# Shaping a minibinder for an ArsR-type protein

The target is a bacterial HTH arsR-type domain-containing protein.

Target sequence: MEKSVNIFKALSDNTRLRIVWLLKRAGTALCVCEIMDALHESQYNISRHLKELRIAGVVQDQKQGRWNFYTLADSSSQFEQLVLQAVAALTSDALELDYARLQRRLALREHDTCVIGVDSDLWRTIITEQFTPDESEKQGTLNGR

Starting minibinder: DEEDVIEYYYKEYQKLLEQLENAKENARENGEEDDEASREEIRKLEQRALEVLIQFFSYLLRISQ

Folding the sequences together gives this model.
Amino acid sequence: MEKSVNIFKALSDNTRLRIVWLLKRAGTALCVCEIMDALHESQYNISRHLKELRIAGVVQDQKQGRWNFYTLADSSSQFEQLVLQAVAALTSDALELDYARLQRRLALREHDTCVIGVDSDLWRTIITEQFTPDESEKQGTLNGR
Amino acid sequence: DEEDVIEYYYKEYQKLLEQLENAKENARENGEEDDEASREEIRKLEQRALEVLIQFFSYLLRISQ
Repeated sequence: MEKSVNIFKALSDNTRLRIVWLLKRAGTALCVCEIMDALHESQYNISRHLKELRIAGVVQDQKQGRWNFYTLADSSSQFEQLVLQAVAALTSDALELDYARLQRRLALREHDTCVIGVDSDLWRTIITEQFTPDESEKQGTLNGR
Repeated sequence: DEEDVIEYYYKEYQKLLEQLENAKENARENGEEDDEASREEIRKLEQRALEVLIQFFSYLLRISQ
């Protein structure tokens, strides 16, 4: 019961809810840079919210090279699974836009890991030109695959 | 205001958690964990909790840009 209430409180914030939704939707571990660029939030705010989510047991992190990767923590109770079911059921234009930006950010990975960090000029160029879907329908396969 | 809505859903969630725990404990104490009526009561409480959570999360998404 106490853990379920703590999880509820951790998700009682728009940004933290968007982070958890994004992690659920992506189905893969994400770097802070990818989360902040997907949500159009500062590194400071995303890092602070990830810390709150980690303390509540909603997310977990693992350092891999120079990057910390975040995933949803394992659900230990059926009630925690209900919370994730509720998150997965959410729909809105804003959430789909967050996901679209994430997909563009993930296309910049090499060997399934982050290669560009905060304030990347490449990312600013992509965002300034507004998202254009990949013409090939492929998930942004890069020449350096 | 926003704080009042958060507190409302927090209390609703706490109540449903307690009801769900009580229903599971009663089924366990009475050896009714496999009983269809007991499972249906638990399922209905789970569905109500899910609906409350979706309503609350949808609200949180709406009050931001």

Every structure and every verdict on binding here comes from computation, not from experiment.

## Along both binder helices

Q: What does Tyr10→Trp + Leu17→Val + Glu46→Gln do to the starting binder?

A: It ranks about the same, so the start remains the current lead. On binder helix 1, Trp10 still covers target Val5 and Phe8 but lacks the tyrosine's hydrogen bond to Lys9. The shorter Val17 keeps target Phe79 and lets go of Met1 and Ser4. On helix 2, Gln46 preserves the hydrogen bond to target Gln78, while binder Leu53 picks up target Leu82.

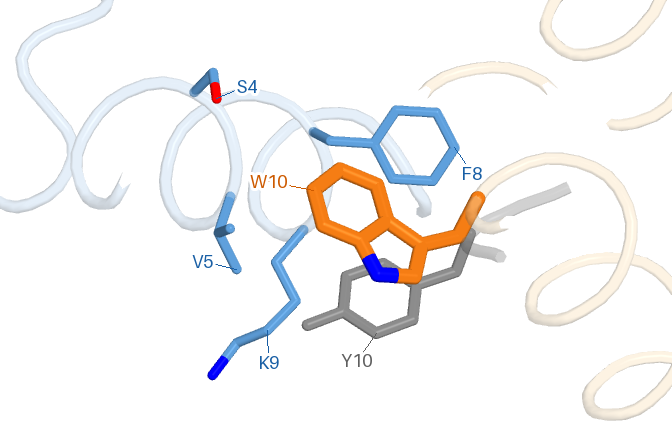
Tyr10→Trp, with the old side chain in gray, the new in orange, and target Val5, Phe8 and Lys9 in blue. In every panel, a dashed line is a polar contact in that particular model; the description keeps to bonds found in a majority of the models.

Q: How does Glu46→Lys + Phe56→Leu fare?

A: The model finds it about as likely to bind. Despite the reversed charge, Lys46 still bonds to target Gln78, whose amide can both donate and accept hydrogen bonds. Leu56, on helix 2, holds target Phe8 but loses Ser12, which binder Ile6 now touches.

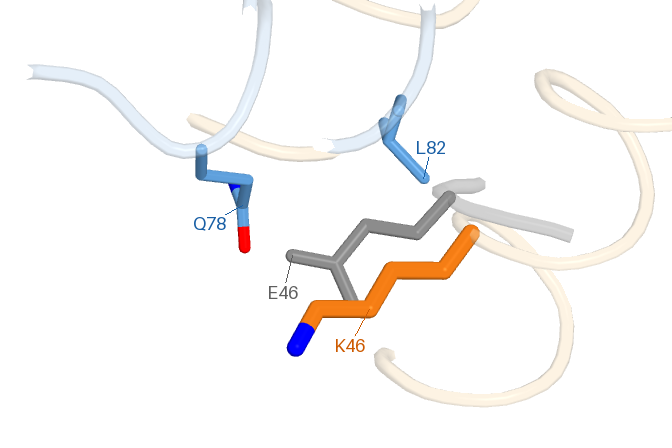
Glu46→Lys beside target Gln78 and Leu82.

Q: What about Leu17→Phe + Leu60→Ala?

A: The ranking hardly moves. Binder Phe17 trades the leucine's partners for target Gln78. Ala60, late in helix 2, keeps target Ser12 but loses target Leu17 and a backbone hydrogen bond to Asn14. Binder Leu61 takes over that bond, which may cushion the loss.

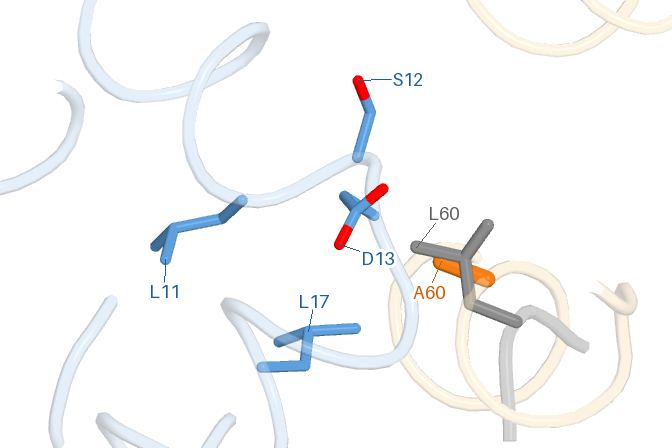
Leu60→Ala near target Ser12, Asp13 and Leu17.

Q: Where does Leu17→Tyr + Glu46→Ser + Leu60→Gln land?

A: It ranks level with the current lead. Tyr17 only grazes target Phe79, and Ser46 scarcely reaches target Gln78 and Leu82. Gln60 retains the leucine's contacts and adds a hydrogen bond to the backbone of target Ser12. The gain may offset the losses, or each may matter little.

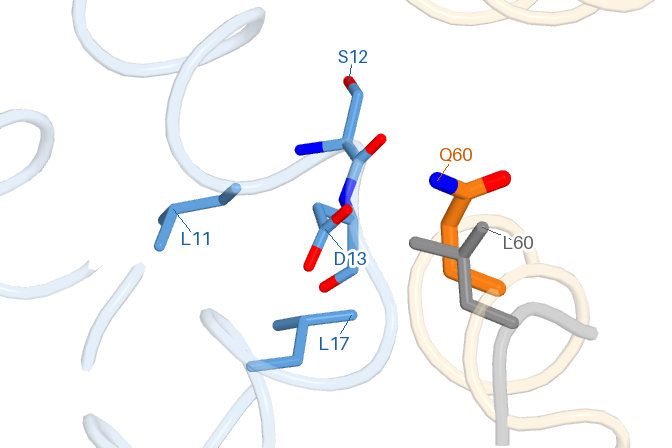
Leu60→Gln with target Leu11, Ser12, Asp13 and Leu17.

Q: What follows from Gln14→Tyr + Phe57→Met + Leu61→Ile?

A: Predicted binding is much the same. Tyr14, on helix 1, reaches target Met1. On helix 2, Phe57 fills a hydrophobic pocket formed by target Leu11, Leu17, Val83, Ala86, Val87 and Leu90. Methionine misses Leu11 and Val83 there, but its long nonpolar chain appears to be an adequate substitute. Ile61 keeps target Leu17 and Leu95 and gives up Leu90.

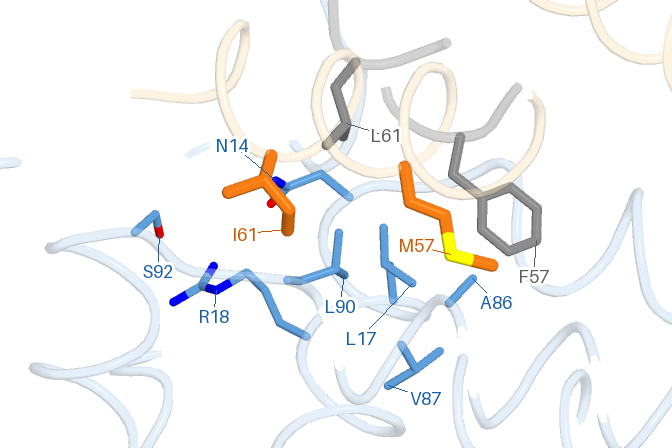
Phe57→Met + Leu61→Ile among target Leu17, Ala86, Val87 and Leu90.

## Around target Gln78 and Phe8

Q: Does Glu46→Thr + Leu50→His alter the ranking?

A: Not appreciably, and the start is still the current lead. Thr46 touches target Leu82 without bonding to Gln78, which suggests that this bond is dispensable. A turn further along helix 2, His50 lies against target Leu82, Gln85 and Ala86, just as leucine does.

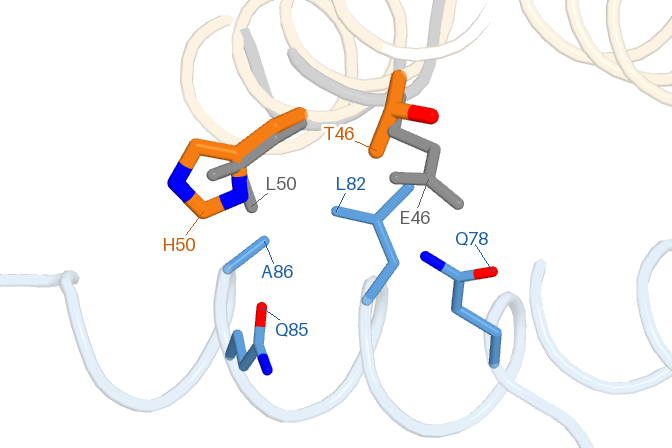
Glu46→Thr + Leu50→His facing target Gln78, Leu82, Gln85 and Ala86.

Q: How does Tyr10→Phe + Lys24→Gln compare?

A: It is more likely to bind, by the model, and becomes the current lead. Without the hydroxyl, Phe10 leaves target Lys9 but stays on the nonpolar Val5 and Phe8. Gln24, on helix 1, sheds a charge while keeping the hydrogen bond to target Gln78. These contacts do not explain the gain, and neither substitution can take the credit alone.

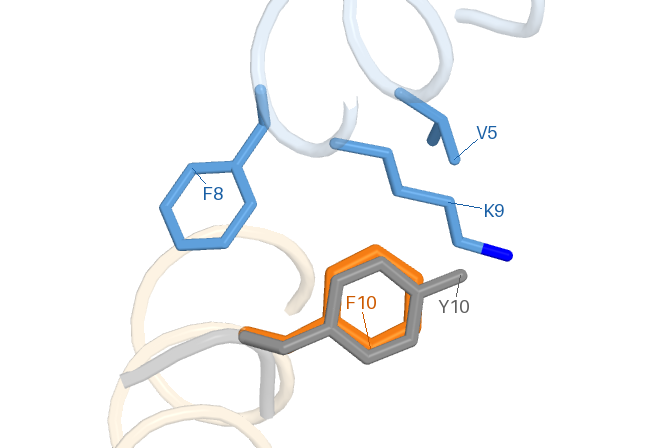
Tyr10→Phe next to target Val5, Phe8 and Lys9.

Q: With Phe10 and Gln24 carried forward, what does Gln24→Val + Glu46→Asp do?

A: This design ranks lower and is set aside. Valine's side chain cannot hydrogen-bond to target Gln78 and finds no lasting partner. The shorter Asp46 still bonds to that glutamine but no longer reaches target Leu82. Trimming both side chains at the same edge may be what costs it.

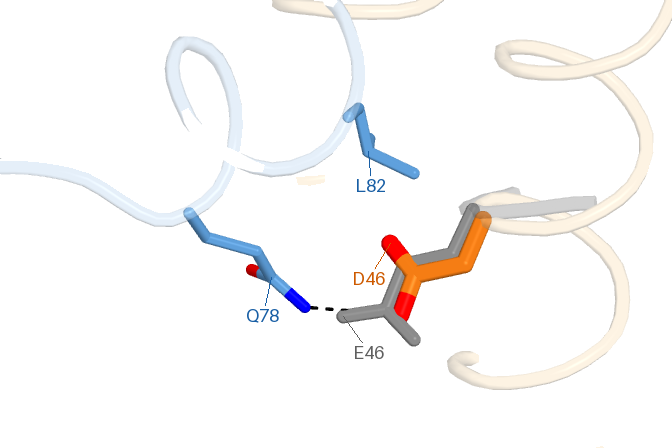
Glu46→Asp alongside target Gln78 and Leu82.

## The pocket by target Leu17 and Ala86

Q: What happens with Ile54→Glu + Phe57→Gly?

A: It ranks far lower, and the model cannot place the binder reliably. In the current lead, Ile54 on helix 2 rests on target Ala86 and Ala89, beside the pocket that binder Phe57 fills. Glycine would empty that pocket and glutamate would put a charge on its nonpolar rim, so either could be responsible.

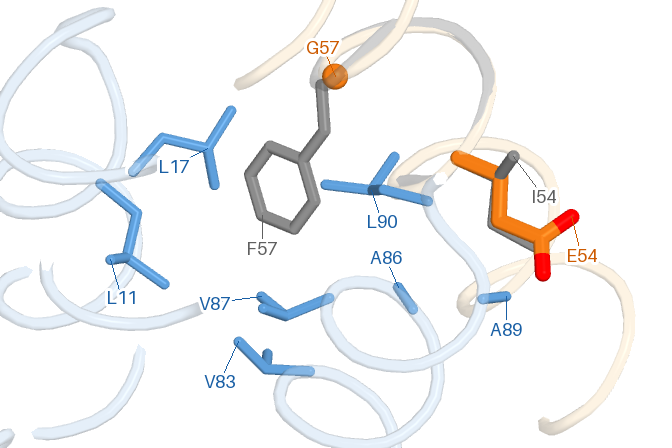
Ile54→Glu + Phe57→Gly laid onto the earlier design's pose, near target Leu17, Ala86, Ala89 and Leu90.

Q: And Gln24→Ser + Leu61→Phe?

A: By the model, it is about as likely to bind as the current lead, which stays. Ser24 loses the bond to target Gln78. The larger Phe61 keeps target Leu17, Leu90 and Leu95 and extends to Asn14 and Arg18, so there seems to be room for a ring here.

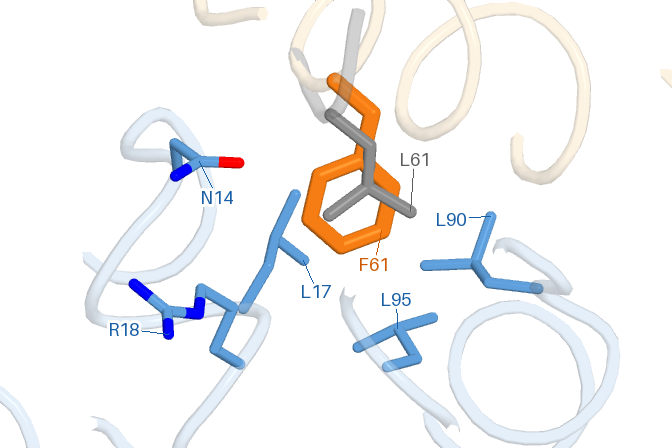
Leu61→Phe amid target Asn14, Leu17, Arg18, Leu90 and Leu95.

Q: What comes of Glu46→Tyr + Phe57→Glu + Ser64→Asn?

A: The model rates it far less likely to bind and offers no trustworthy arrangement from which to read new contacts. In the current lead, Glu46 meets target Gln78 and Leu82, and Ser64, at the end of helix 2, touches target Asn14. Glu57 is the likeliest culprit, since burying a carboxylate among hydrophobic side chains is costly, but it is not tested alone.

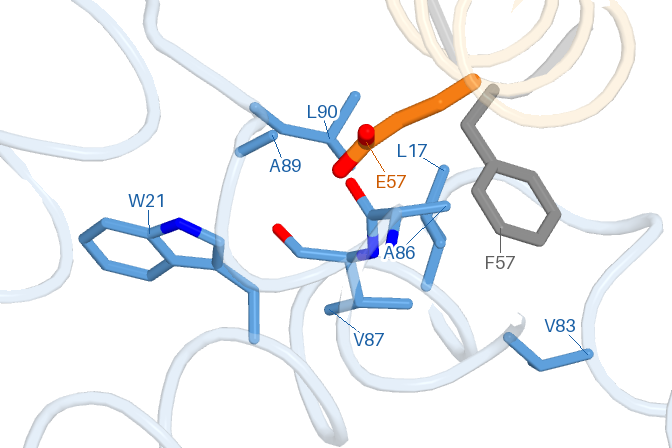
Phe57→Glu superimposed on the earlier design's pose, with target Leu17, Trp21, Val83, Val87 and Leu90.

## Across target Phe8, Phe79 and Val83

Q: Where does Tyr13→Phe + Leu50→Val + Phe56→His stand?

A: It roughly ties with the current lead and is not kept. Phe13, on helix 1, stays against target Phe8 and Phe79 but loses the hydrogen bond to the backbone of Ser4. Val50 retains target Gln85 and Ala86 and adds Leu82. His56 keeps a ring on target Phe8 and hydrogen-bonds to Ser12. Most of the packing survives, which may explain the tie.

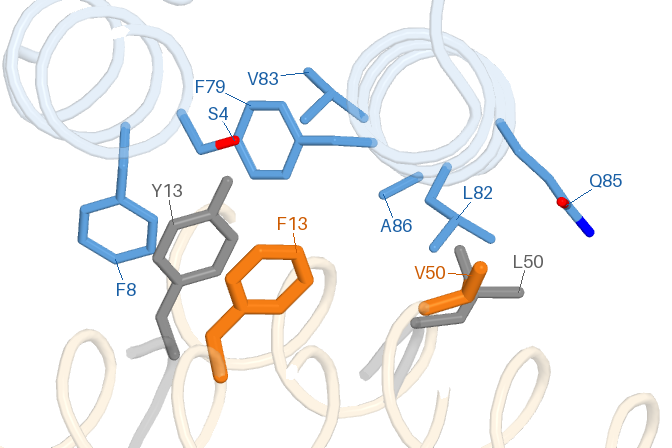
Tyr13→Phe + Leu50→Val against target Ser4, Phe8, Phe79, Leu82, Gln85 and Ala86.

Q: What is the effect of Leu20→Val + Leu50→Ser?

A: The design ranks far lower. On helix 1, Val20 falls short of target Phe79, which the leucine touches. Ser50 leaves target Gln85 and only brushes Leu82 and Ala86, while binder Phe57 slips off target Val83. Thinner nonpolar cover along this target helix is a plausible cause, though the two substitutions cannot be separated.

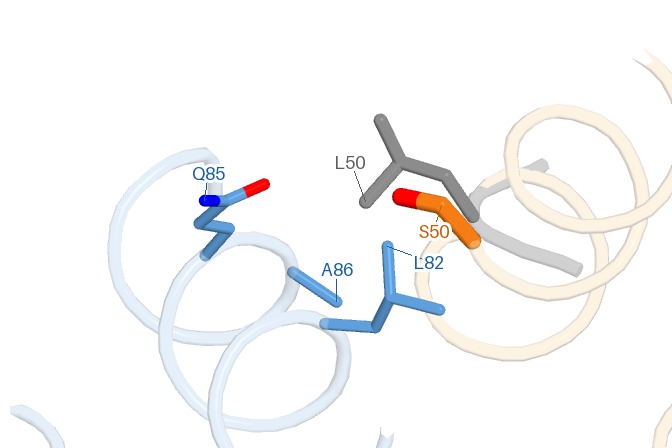
Leu50→Ser opposite target Leu82, Gln85 and Ala86.

Q: How does the model judge Ile6→Glu + Phe10→Trp + Phe57→Val?

A: It finds binding far less likely and settles on no dependable complex. Valine is nonpolar but probably too short to fill the pocket around binder position 57. Glu6 would also bring charge to a spot on helix 1 where isoleucine skims target Phe8 and Ser12. Trp10 is tolerated in an earlier combination, making it a weaker suspect.

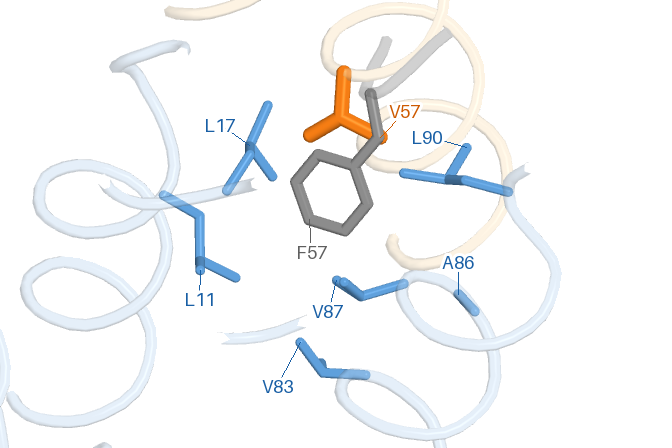
Phe57→Val with target Leu11, Leu17, Val83, Ala86, Val87 and Leu90.

## The flanks at target Lys9, Asn14 and Gln85

Q: What does Phe10→Val + Glu46→Trp bring?

A: The rank is essentially unchanged, and the current lead stands. Val10 keeps target Phe8 and swaps Val5 for Lys9. Trp46 lies across target Gln78 and Leu82, hydrogen-bonding to Gln85 instead of Gln78. Binder Tyr13 gains hydrogen bonds but stops packing against target Phe79. Both flanks seem able to accommodate side chains of quite different size.

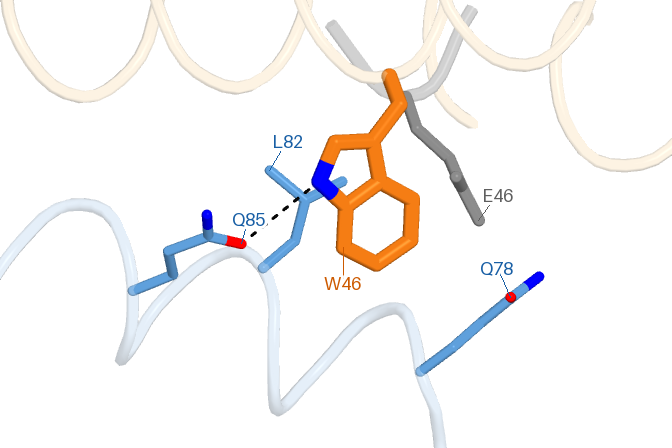
Glu46→Trp by target Gln78, Leu82 and Gln85.

Q: What about Glu18→Ala + Leu60→Ile + Ser64→Gly?

A: It ranks higher, and all three substitutions pass into the current lead. Ile60 keeps target Ser12 and Leu17 and adds Asp13, while the backbone hydrogen bond to target Asn14 moves from binder position 60 to Leu61. Gly64 has only a glancing contact with that asparagine, and binder Ile6 gains target Phe8.

A closer fit at the target's Ser12–Asp13 loop may help. Position 18, on helix 1, has no stable target contact before or after, although alanine could steady the helix. No substitution is isolated as the cause.

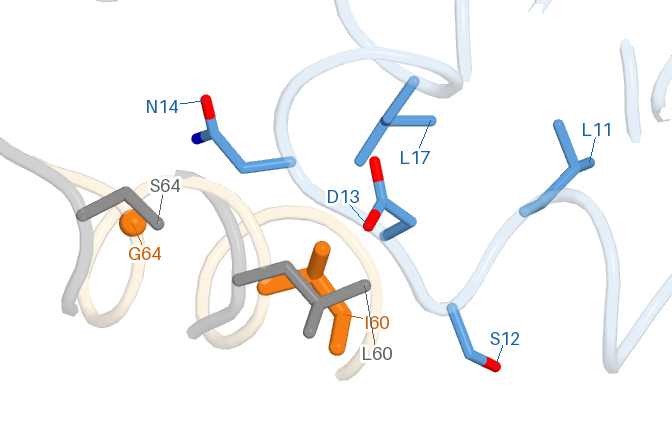
Leu60→Ile + Ser64→Gly near target Ser12, Asp13, Asn14 and Leu17.

Q: How does Phe10→Tyr + Gln14→Arg + Leu53→Ile fare from there?

A: By the model it is less likely to bind, so it is dropped. Tyr10 regains the hydrogen bond to target Lys9, yet binder Ile6 and Tyr9 both come off target Phe8. Arg14, like the glutamine, hardly meets target Val5, and Ile53 on helix 2 keeps the leucine's contacts with target Val83 and Ala86. The result fits a preference for phenylalanine over tyrosine at position 10, but the other substitutions may contribute.

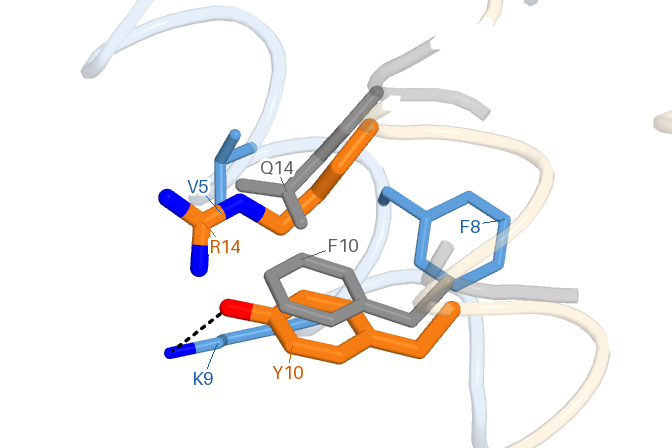
Phe10→Tyr + Gln14→Arg beside target Val5, Phe8 and Lys9.

## The whole interface

The best design overall carries Tyr10→Phe + Glu18→Ala + Lys24→Gln + Leu60→Ile + Ser64→Gly. It ranks higher than the start, and its interface is predicted with confidence.

Final sequence: DEEDVIEYYFKEYQKLLAQLENAQENARENGEEDDEASREEIRKLEQRALEVLIQFFSYILRIGQ

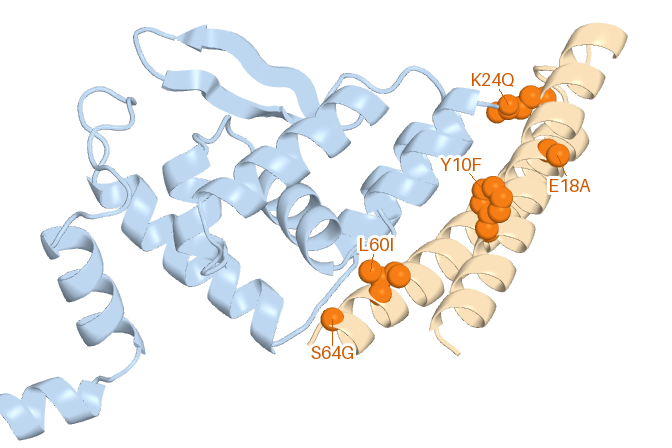
The final complex, with the target in pale blue, the binder in pale orange, and side chains that differ from the start as orange spheres.

The predictions favor a nonpolar stripe along binder helix 2, at positions 50, 53, 54, 57, 60 and 61. At its center, position 57 calls for a large hydrophobic side chain, phenylalanine or methionine, in the pocket by target Leu17, Ala86, Val87 and Leu90. Position 50 appears to need enough bulk to cover target Gln85 and Ala86, as leucine, valine and histidine do. Position 61 accepts leucine, isoleucine or phenylalanine, and Ile60 is favored in the company of Ala18 and Gly64.

On helix 1, the predictions favor aromatic rings at positions 10 and 13, which join binder Ile6, Tyr9 and helix 2's Phe56 around target Phe8. Phe10 does best, paired with Gln24. Position 46 tolerates widely varied chemistry, and extra hydrogen bonds bring no consistent gain.

The changes to avoid, each seen only in combination, are a small or charged residue at 57, glutamate at 6 or 54, and shrinking 20 and 50 together. Pairing Val24 with Asp46, or Tyr10 with Arg14 and Ile53, carries a lesser but clear predicted cost.